The target was an acyl carrier protein from Streptomyces, and its site consisted of short helical stretches and the adjoining loops.

Target sequence: MAASETATLLDEERLRIKELVCGILELNAADVTDDSLFQAELGADSLSLLEVQAVLEQEYNVSLEDLELSDMTNLAALYAAVAGARGPAE

Starting antibody Fv: VH: QVQLQQSGAELVKPGASVKLSCKASGYTISSYKMNWVRQRPEQGLEWIGWISLRIGRIQYNEKFKGKATLTTDTSSSTAYMQLSRLTSEDSAVYFCARVDDRNGLAYWGQGTLVTVSA VL: DIVMTQSPATLSVTPGDRVSLSCRASQSIIKYLHWYQQKSHESPRLLIKYASTLMSGIPSRFSGSGSGSDFTLSINSVEPEDVGVYYCQNVLELPLTFGAGTKLELK

Predicted complex (target, then binder):
């Protein structure tokens, strides 16, 4: 059985991303779960989501240029995108 | 036990405004989004928008911006939708609908018929 | 706006038939689709959330499947009380668009 490695985020990194996102989107963290939809459920606008993308790129020194706004669905998607952009263990 | 009771039918002239009500019982109205949906005669459902006091936001379908205005009065447990500058194209049944905890429209009012006639 | 295309527009059935109603989104909505039933002169009723989660109190003959852009509502043995119009709804992005509906009627 071939093992595969997938980049993951530490709990503290997930918490930090949630804090950044909630700050930019002007949301209380208590109202946001990992699967809460930014646009349909939380009412985030496109400009704020672009700002989230830019802040995450800067904070984690990653490129998210392939991440479409339609891919920025919820926190779980952002965790996966940041983890994937950092790649597997280096 | 969750119930949404809508106001009665409206007959209005073109150019007028109307304010529809949706009285909620069996829950705290500020805890859940209230959605509004239009159904024109012999046609399907159209999402108008939602209001959430918990989040502090209102979202409109762009088609209805400037036409519909959503408000909530927590003291009377009533959601409202005002429709302005009415035309014959606005003749329809208008529903209020509350989300469950996962954004499904699980609870519907009985609908209010609005007829716009010269 | 995400366009939801339902087919067929009308489906004539005999009680006991197995039927499938199609809903296609103009772009991927992953699993973020709800199904509603509306009987004549009634308010819509939520049947299925997130493509496949059956609501409490809905008969088990109803099921939903699909992901991405292609979704199906199935009734494995149609009952006379199932007559009505069935709507799918995009719930991934605003506006929360509905399909035009599929009318289910008895032959």

Numbering ran sequentially along each chain, and the starting interface centred on target Q39 to G43. Nothing was assayed: all structures and effects on binding were computed predictions. Each trial mutated the template, the best design so far, which was replaced only when improved upon.

The first trial, light-chain Y32N, replaced a CDR-L1 ring that rested on target L37. It presumably made the binder far inferior to the template in binding. No reliable pose emerged, perhaps because asparagine was too small and polar to cover the leucine.

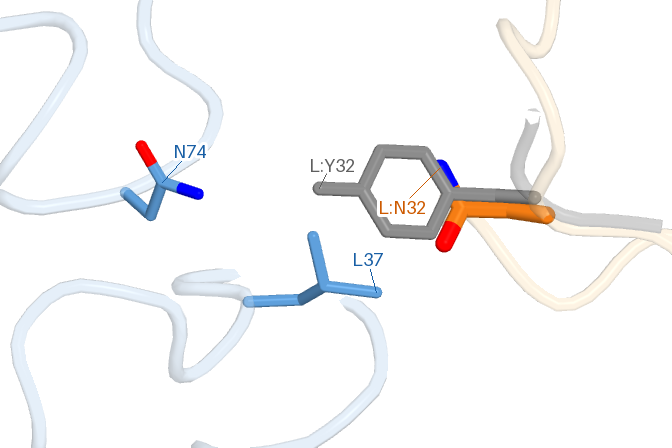
Light-chain Y32N near target L37 and N74, with the old side chain gray, the new one orange and target residues blue. Throughout, dashed lines are the polar contacts of just the one model drawn; the description keeps to bonds found in a majority of the models.

Heavy-chain R57L, in CDR-H2, removed an arginine hydrogen-bonded to the backbone of target L25 and L42. Introducing it sharply lowered predicted affinity. The binding geometry became uncertain, plausibly because a leucine side chain cannot donate hydrogen bonds.

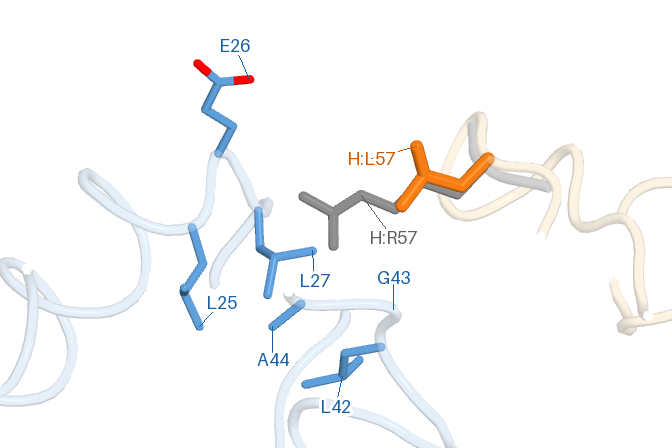
Heavy-chain R57L, overlaid on the template pose, with target L25 and L42.

Heavy-chain I55Y enlarged a CDR-H2 residue lying against target L42. Carrying it, the binder was essentially unchanged in predicted binding. The tyrosine met target L27 and hydrogen-bonded to D31, and contacts appeared in other loops, but heavy-chain Q59 no longer lay against target G43. Gains and losses may have cancelled.

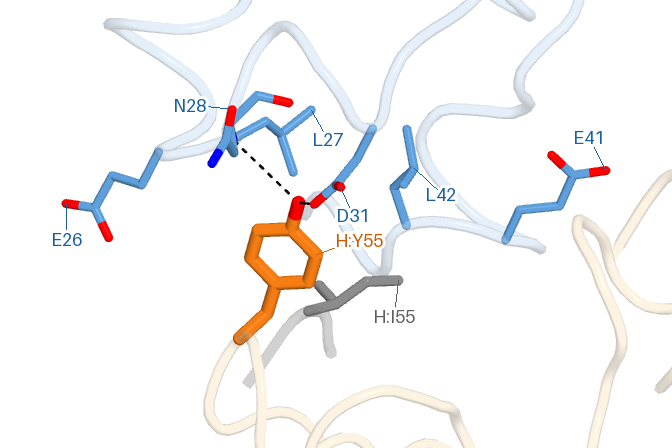
Heavy-chain I55Y with target L27, D31 and L42.

Light-chain Y32D and Y50L together replaced the ring on target L37 and a CDR-L2 tyrosine hydrogen-bonded to target E41. The pair presumably left binding much inferior to the template's. No dependable pose was found, and either lost interaction could have been responsible.

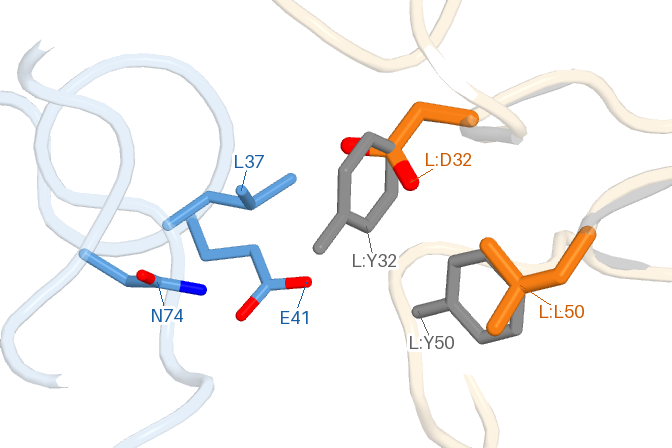
Light-chain Y32D and Y50L, overlaid on the template pose, with target L37 and E41.

Light-chain I30Q altered a CDR-L1 residue that only grazed target T73. It raised predicted affinity and entered the template. The glutamine hydrogen-bonded to target T73 and the backbone of S70, suggesting that an amide suited this polar edge better than a hydrocarbon.

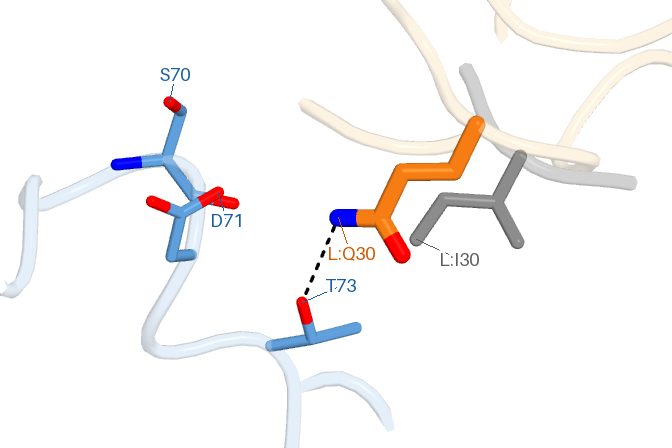
Light-chain I30Q with target S70 and T73.

Heavy-chain A106L enlarged a CDR-H3 residue with no persistent target contact. Modelled binding stayed about level with the template. Leucine likewise failed to engage the target, which probably explained the result, although light-chain Q30 lost its bond to target T73.

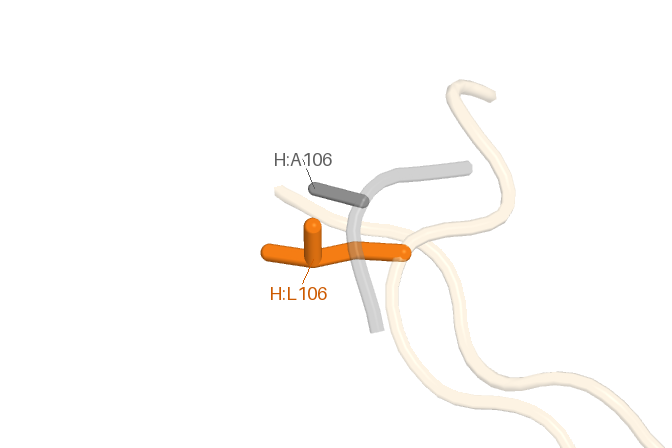
Heavy-chain A106L, with no target residue near enough to draw.

The next trial combined heavy-chain R57S, at the arginine bonded to target L25 and L42, with light-chain L92K, at a CDR-L3 leucine skimming target Q39, A40, S70 and T73. The variant was presumably a far poorer binder than the template. It could not be placed reliably. Serine was probably too short to reach the backbone, though the lysine may also have contributed.

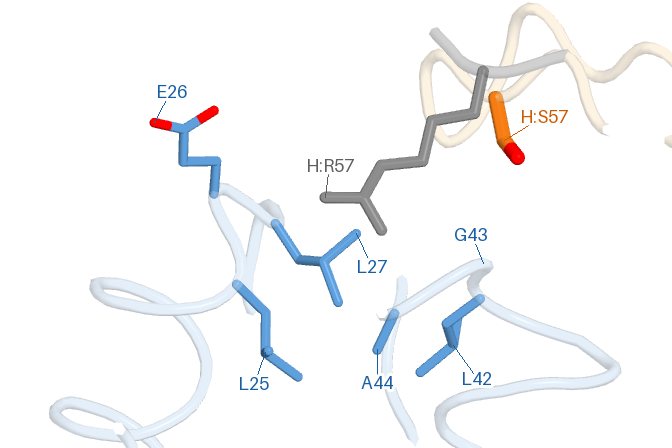
Heavy-chain R57S, overlaid on the template pose, with target L25 and L42.

Light-chain L94Y replaced a CDR-L3 leucine seated against target Q39 and A40. Introducing it greatly lowered expected affinity. No credible pose remained, possibly because the ring was too bulky for that seat.

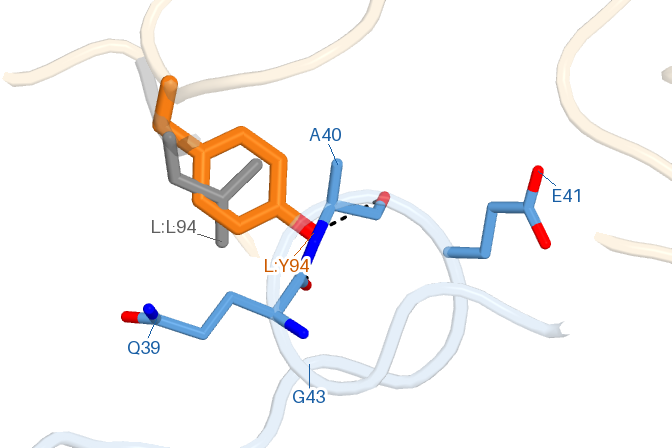
Light-chain L94Y with target Q39 and A40.

Heavy-chain K33R changed a CDR-H1 lysine that lay against target E41 and bonded to its backbone, while light-chain L96K changed a CDR-L3 leucine touching target A40. With both, the binder was severely impaired in predicted binding. Its placement was unresolved. A larger cationic group or a charge buried beside the alanine could each have been the cause.

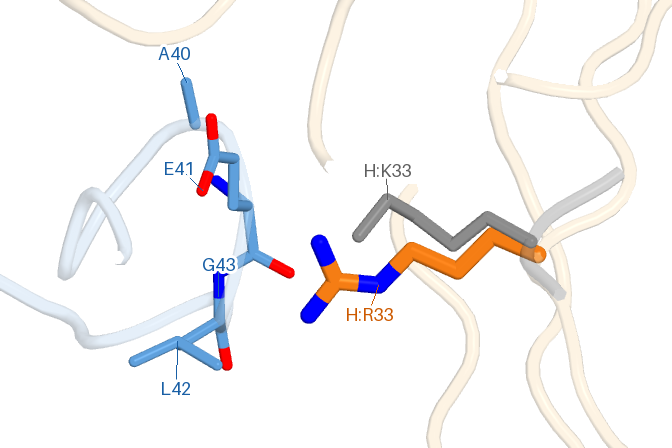
Heavy-chain K33R, overlaid on the template pose, with target A40 and E41.

Heavy-chain S52N, at a CDR-H2 position without lasting target contact, was paired with light-chain E93I, at a CDR-L3 glutamate brushing target Q39, A40 and S70. Together they presumably made binding superior to the template's, and both were carried forward. The isoleucine settled against target S70, while the asparagine just reached E41. Light-chain L92 gained a backbone-to-backbone hydrogen bond with target A40, light-chain L94 met target G43, and heavy-chain K33 moved from target E41 to the A40 backbone. Closer seating of CDR-L3 may have helped, but neither mutation could be credited alone.

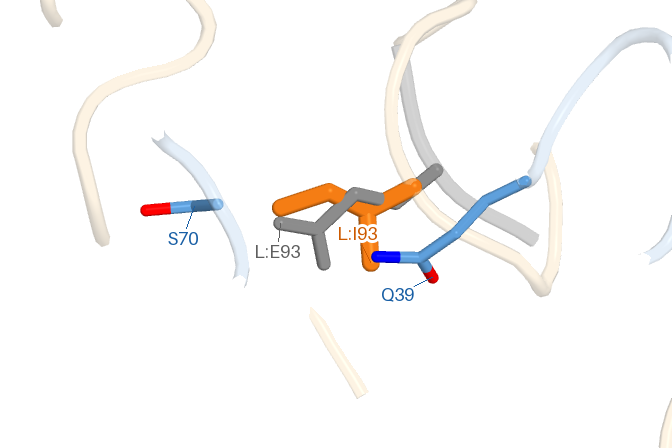
Light-chain E93I with target Q39 and S70.

Light-chain L94I reshaped the leucine that now touched target Q39, A40 and G43. It lowered computed affinity. Isoleucine kept the Q39 and A40 contacts but lost G43, and heavy-chain R102 lost its salt bridge to target D35 and its packing against E41. Branching nearer the backbone apparently fitted less well, despite the identical size.

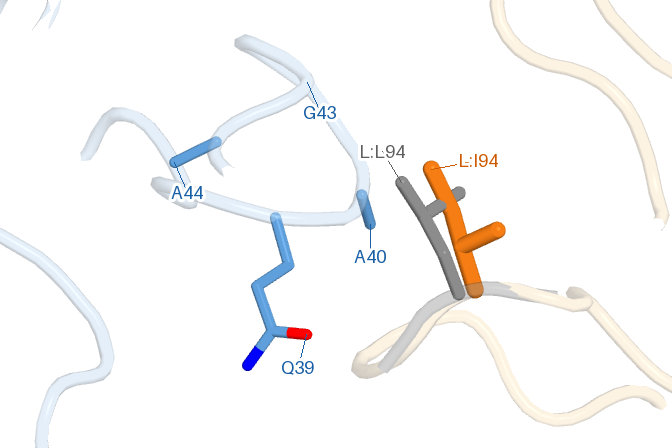
Light-chain L94I with target Q39, A40 and G43.

Heavy-chain R57Y and Q59Y replaced the arginine engaging target L25, L27 and L42 and a CDR-H2 glutamine bonded to the backbone of target G43. Carrying both, the binder was greatly impaired in modelled binding. No trustworthy pose resulted; rigid rings probably could not reproduce the hydrogen bonds of these flexible side chains.

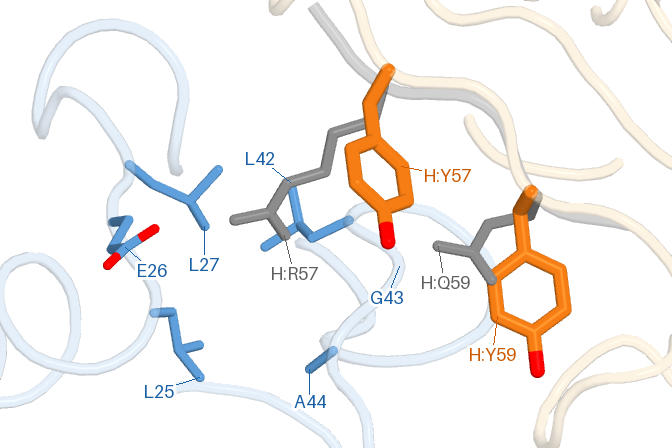
Heavy-chain R57Y and Q59Y, overlaid on the template pose, with target L25, L42 and G43.

Light-chain S28Q, at a CDR-L1 serine grazing target S70, accompanied light-chain L94W, at the leucine against target Q39, A40 and G43. Binding was presumably far inferior to the template's. The glutamine remained peripheral, and the tryptophan made a backbone hydrogen bond to target Q39 but lost the leucine's packing. Light-chain L92 also lost its bond to target A40, and heavy-chain W50 its contact with target E41. Given the earlier tyrosine result, the bulky ring was the likelier cause.

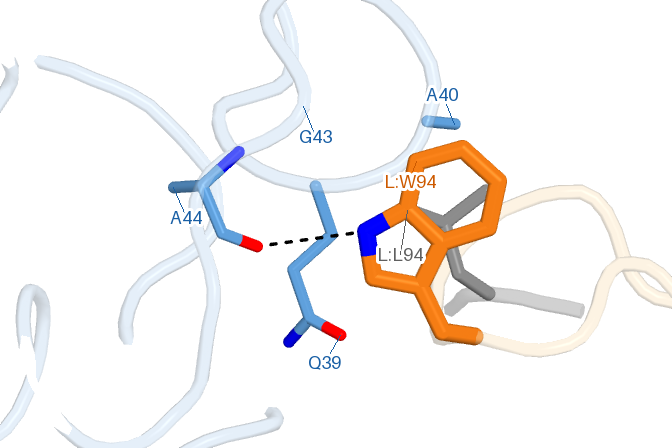
Light-chain L94W with target Q39, A40 and G43.

Light-chain L92F altered the residue whose backbone paired with that of target A40. Introducing it markedly lowered predicted affinity. The ring lay against target T73, which lost its contacts with light-chain Q30 and Y32. Heavy-chain K33 also released target A40, although heavy-chain R54 gained packing against target D31. Phenylalanine seemed to displace more useful neighbours.

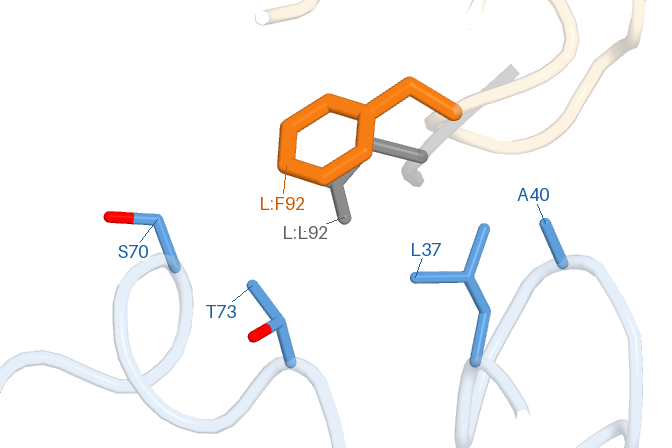
Light-chain L92F with target A40 and T73.

Light-chain Y32W enlarged the ring covering target L37 and T73. With it, the binder was impaired in expected binding relative to the template. Tryptophan touched the same residues, so the contacts did not explain the decline.

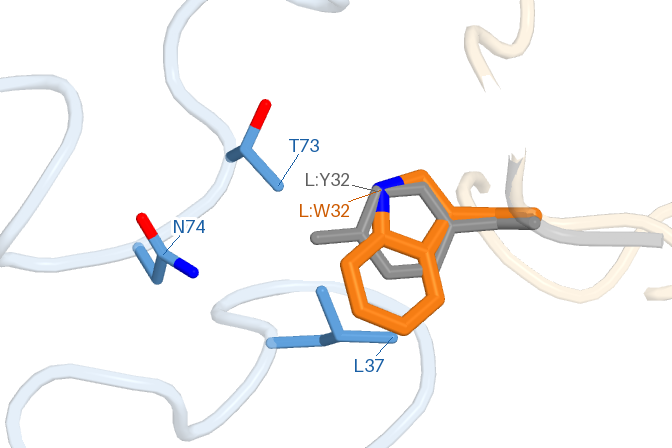
Light-chain Y32W with target L37 and T73.

Heavy-chain N103T replaced a CDR-H3 asparagine hydrogen-bonded to target E41. It presumably made the binder superior to the template and was retained. Threonine lay against E41 without that bond, and heavy-chain R102 lost its salt bridge to target D35. That arginine paired with target E41 in the resulting design, so compact packing beside a charged partner may have suited the glutamate better.

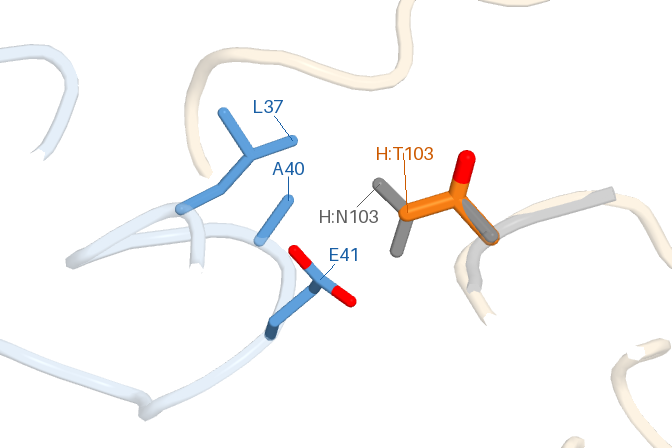
Heavy-chain N103T with target L37, A40 and E41.

Heavy-chain R57N and T103I changed the arginine engaging target L25, L27 and L42 and the threonine against target E41. Introducing them lowered predicted affinity. The isoleucine covered target A40 and E41, and light-chain I93 reached target Q39, but the asparagine only brushed target L42 and G43, and heavy-chain W50 lost its bond to the target A40 backbone. The lost hydrogen bonds probably outweighed the added packing, though the mutations were not tested separately.

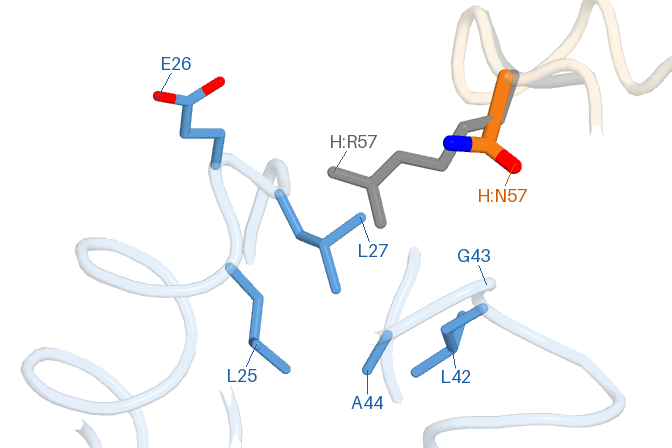
Heavy-chain R57N with target L25, L27, L42 and G43.

The best design carried heavy-chain S52N and N103T with light-chain I30Q and E93I, and was predicted to bind far better than the starting Fv.

Final sequence: VH: QVQLQQSGAELVKPGASVKLSCKASGYTISSYKMNWVRQRPEQGLEWIGWINLRIGRIQYNEKFKGKATLTTDTSSSTAYMQLSRLTSEDSAVYFCARVDDRTGLAYWGQGTLVTVSA VL: DIVMTQSPATLSVTPGDRVSLSCRASQSIQKYLHWYQQKSHESPRLLIKYASTLMSGIPSRFSGSGSGSDFTLSINSVEPEDVGVYYCQNVLILPLTFGAGTKLELK

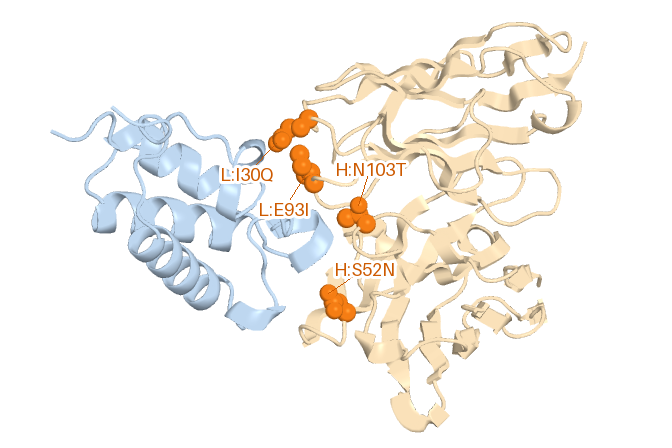
The final complex, with the target pale blue, the binder pale orange and mutated side chains as orange spheres.

Overall, the predictions favored hydrogen bonds to the target's exposed backbone, supplied by heavy-chain K33, W50, R54, R57, Q59 and R102. Every variant lacking the long donor R57 fared worse, while R54 and R102 also offered positive charges to target D31 and E41. Elsewhere in the heavy chain, the predictions preferred a compact threonine at 103 and tolerated larger residues at 55 and 106.

In the light chain, they favored glutamine at 30 for target S70 and T73, tyrosine at 32 over target L37, and leucines at 92 and 94 around target A40. Light-chain I93 was favored jointly with heavy-chain N52. They argued against aromatic rings at light-chain 92 or 94, against even an isoleucine at 94 and, less certainly because it was tried only alongside other mutations, against lysine at light-chain 92 or 96.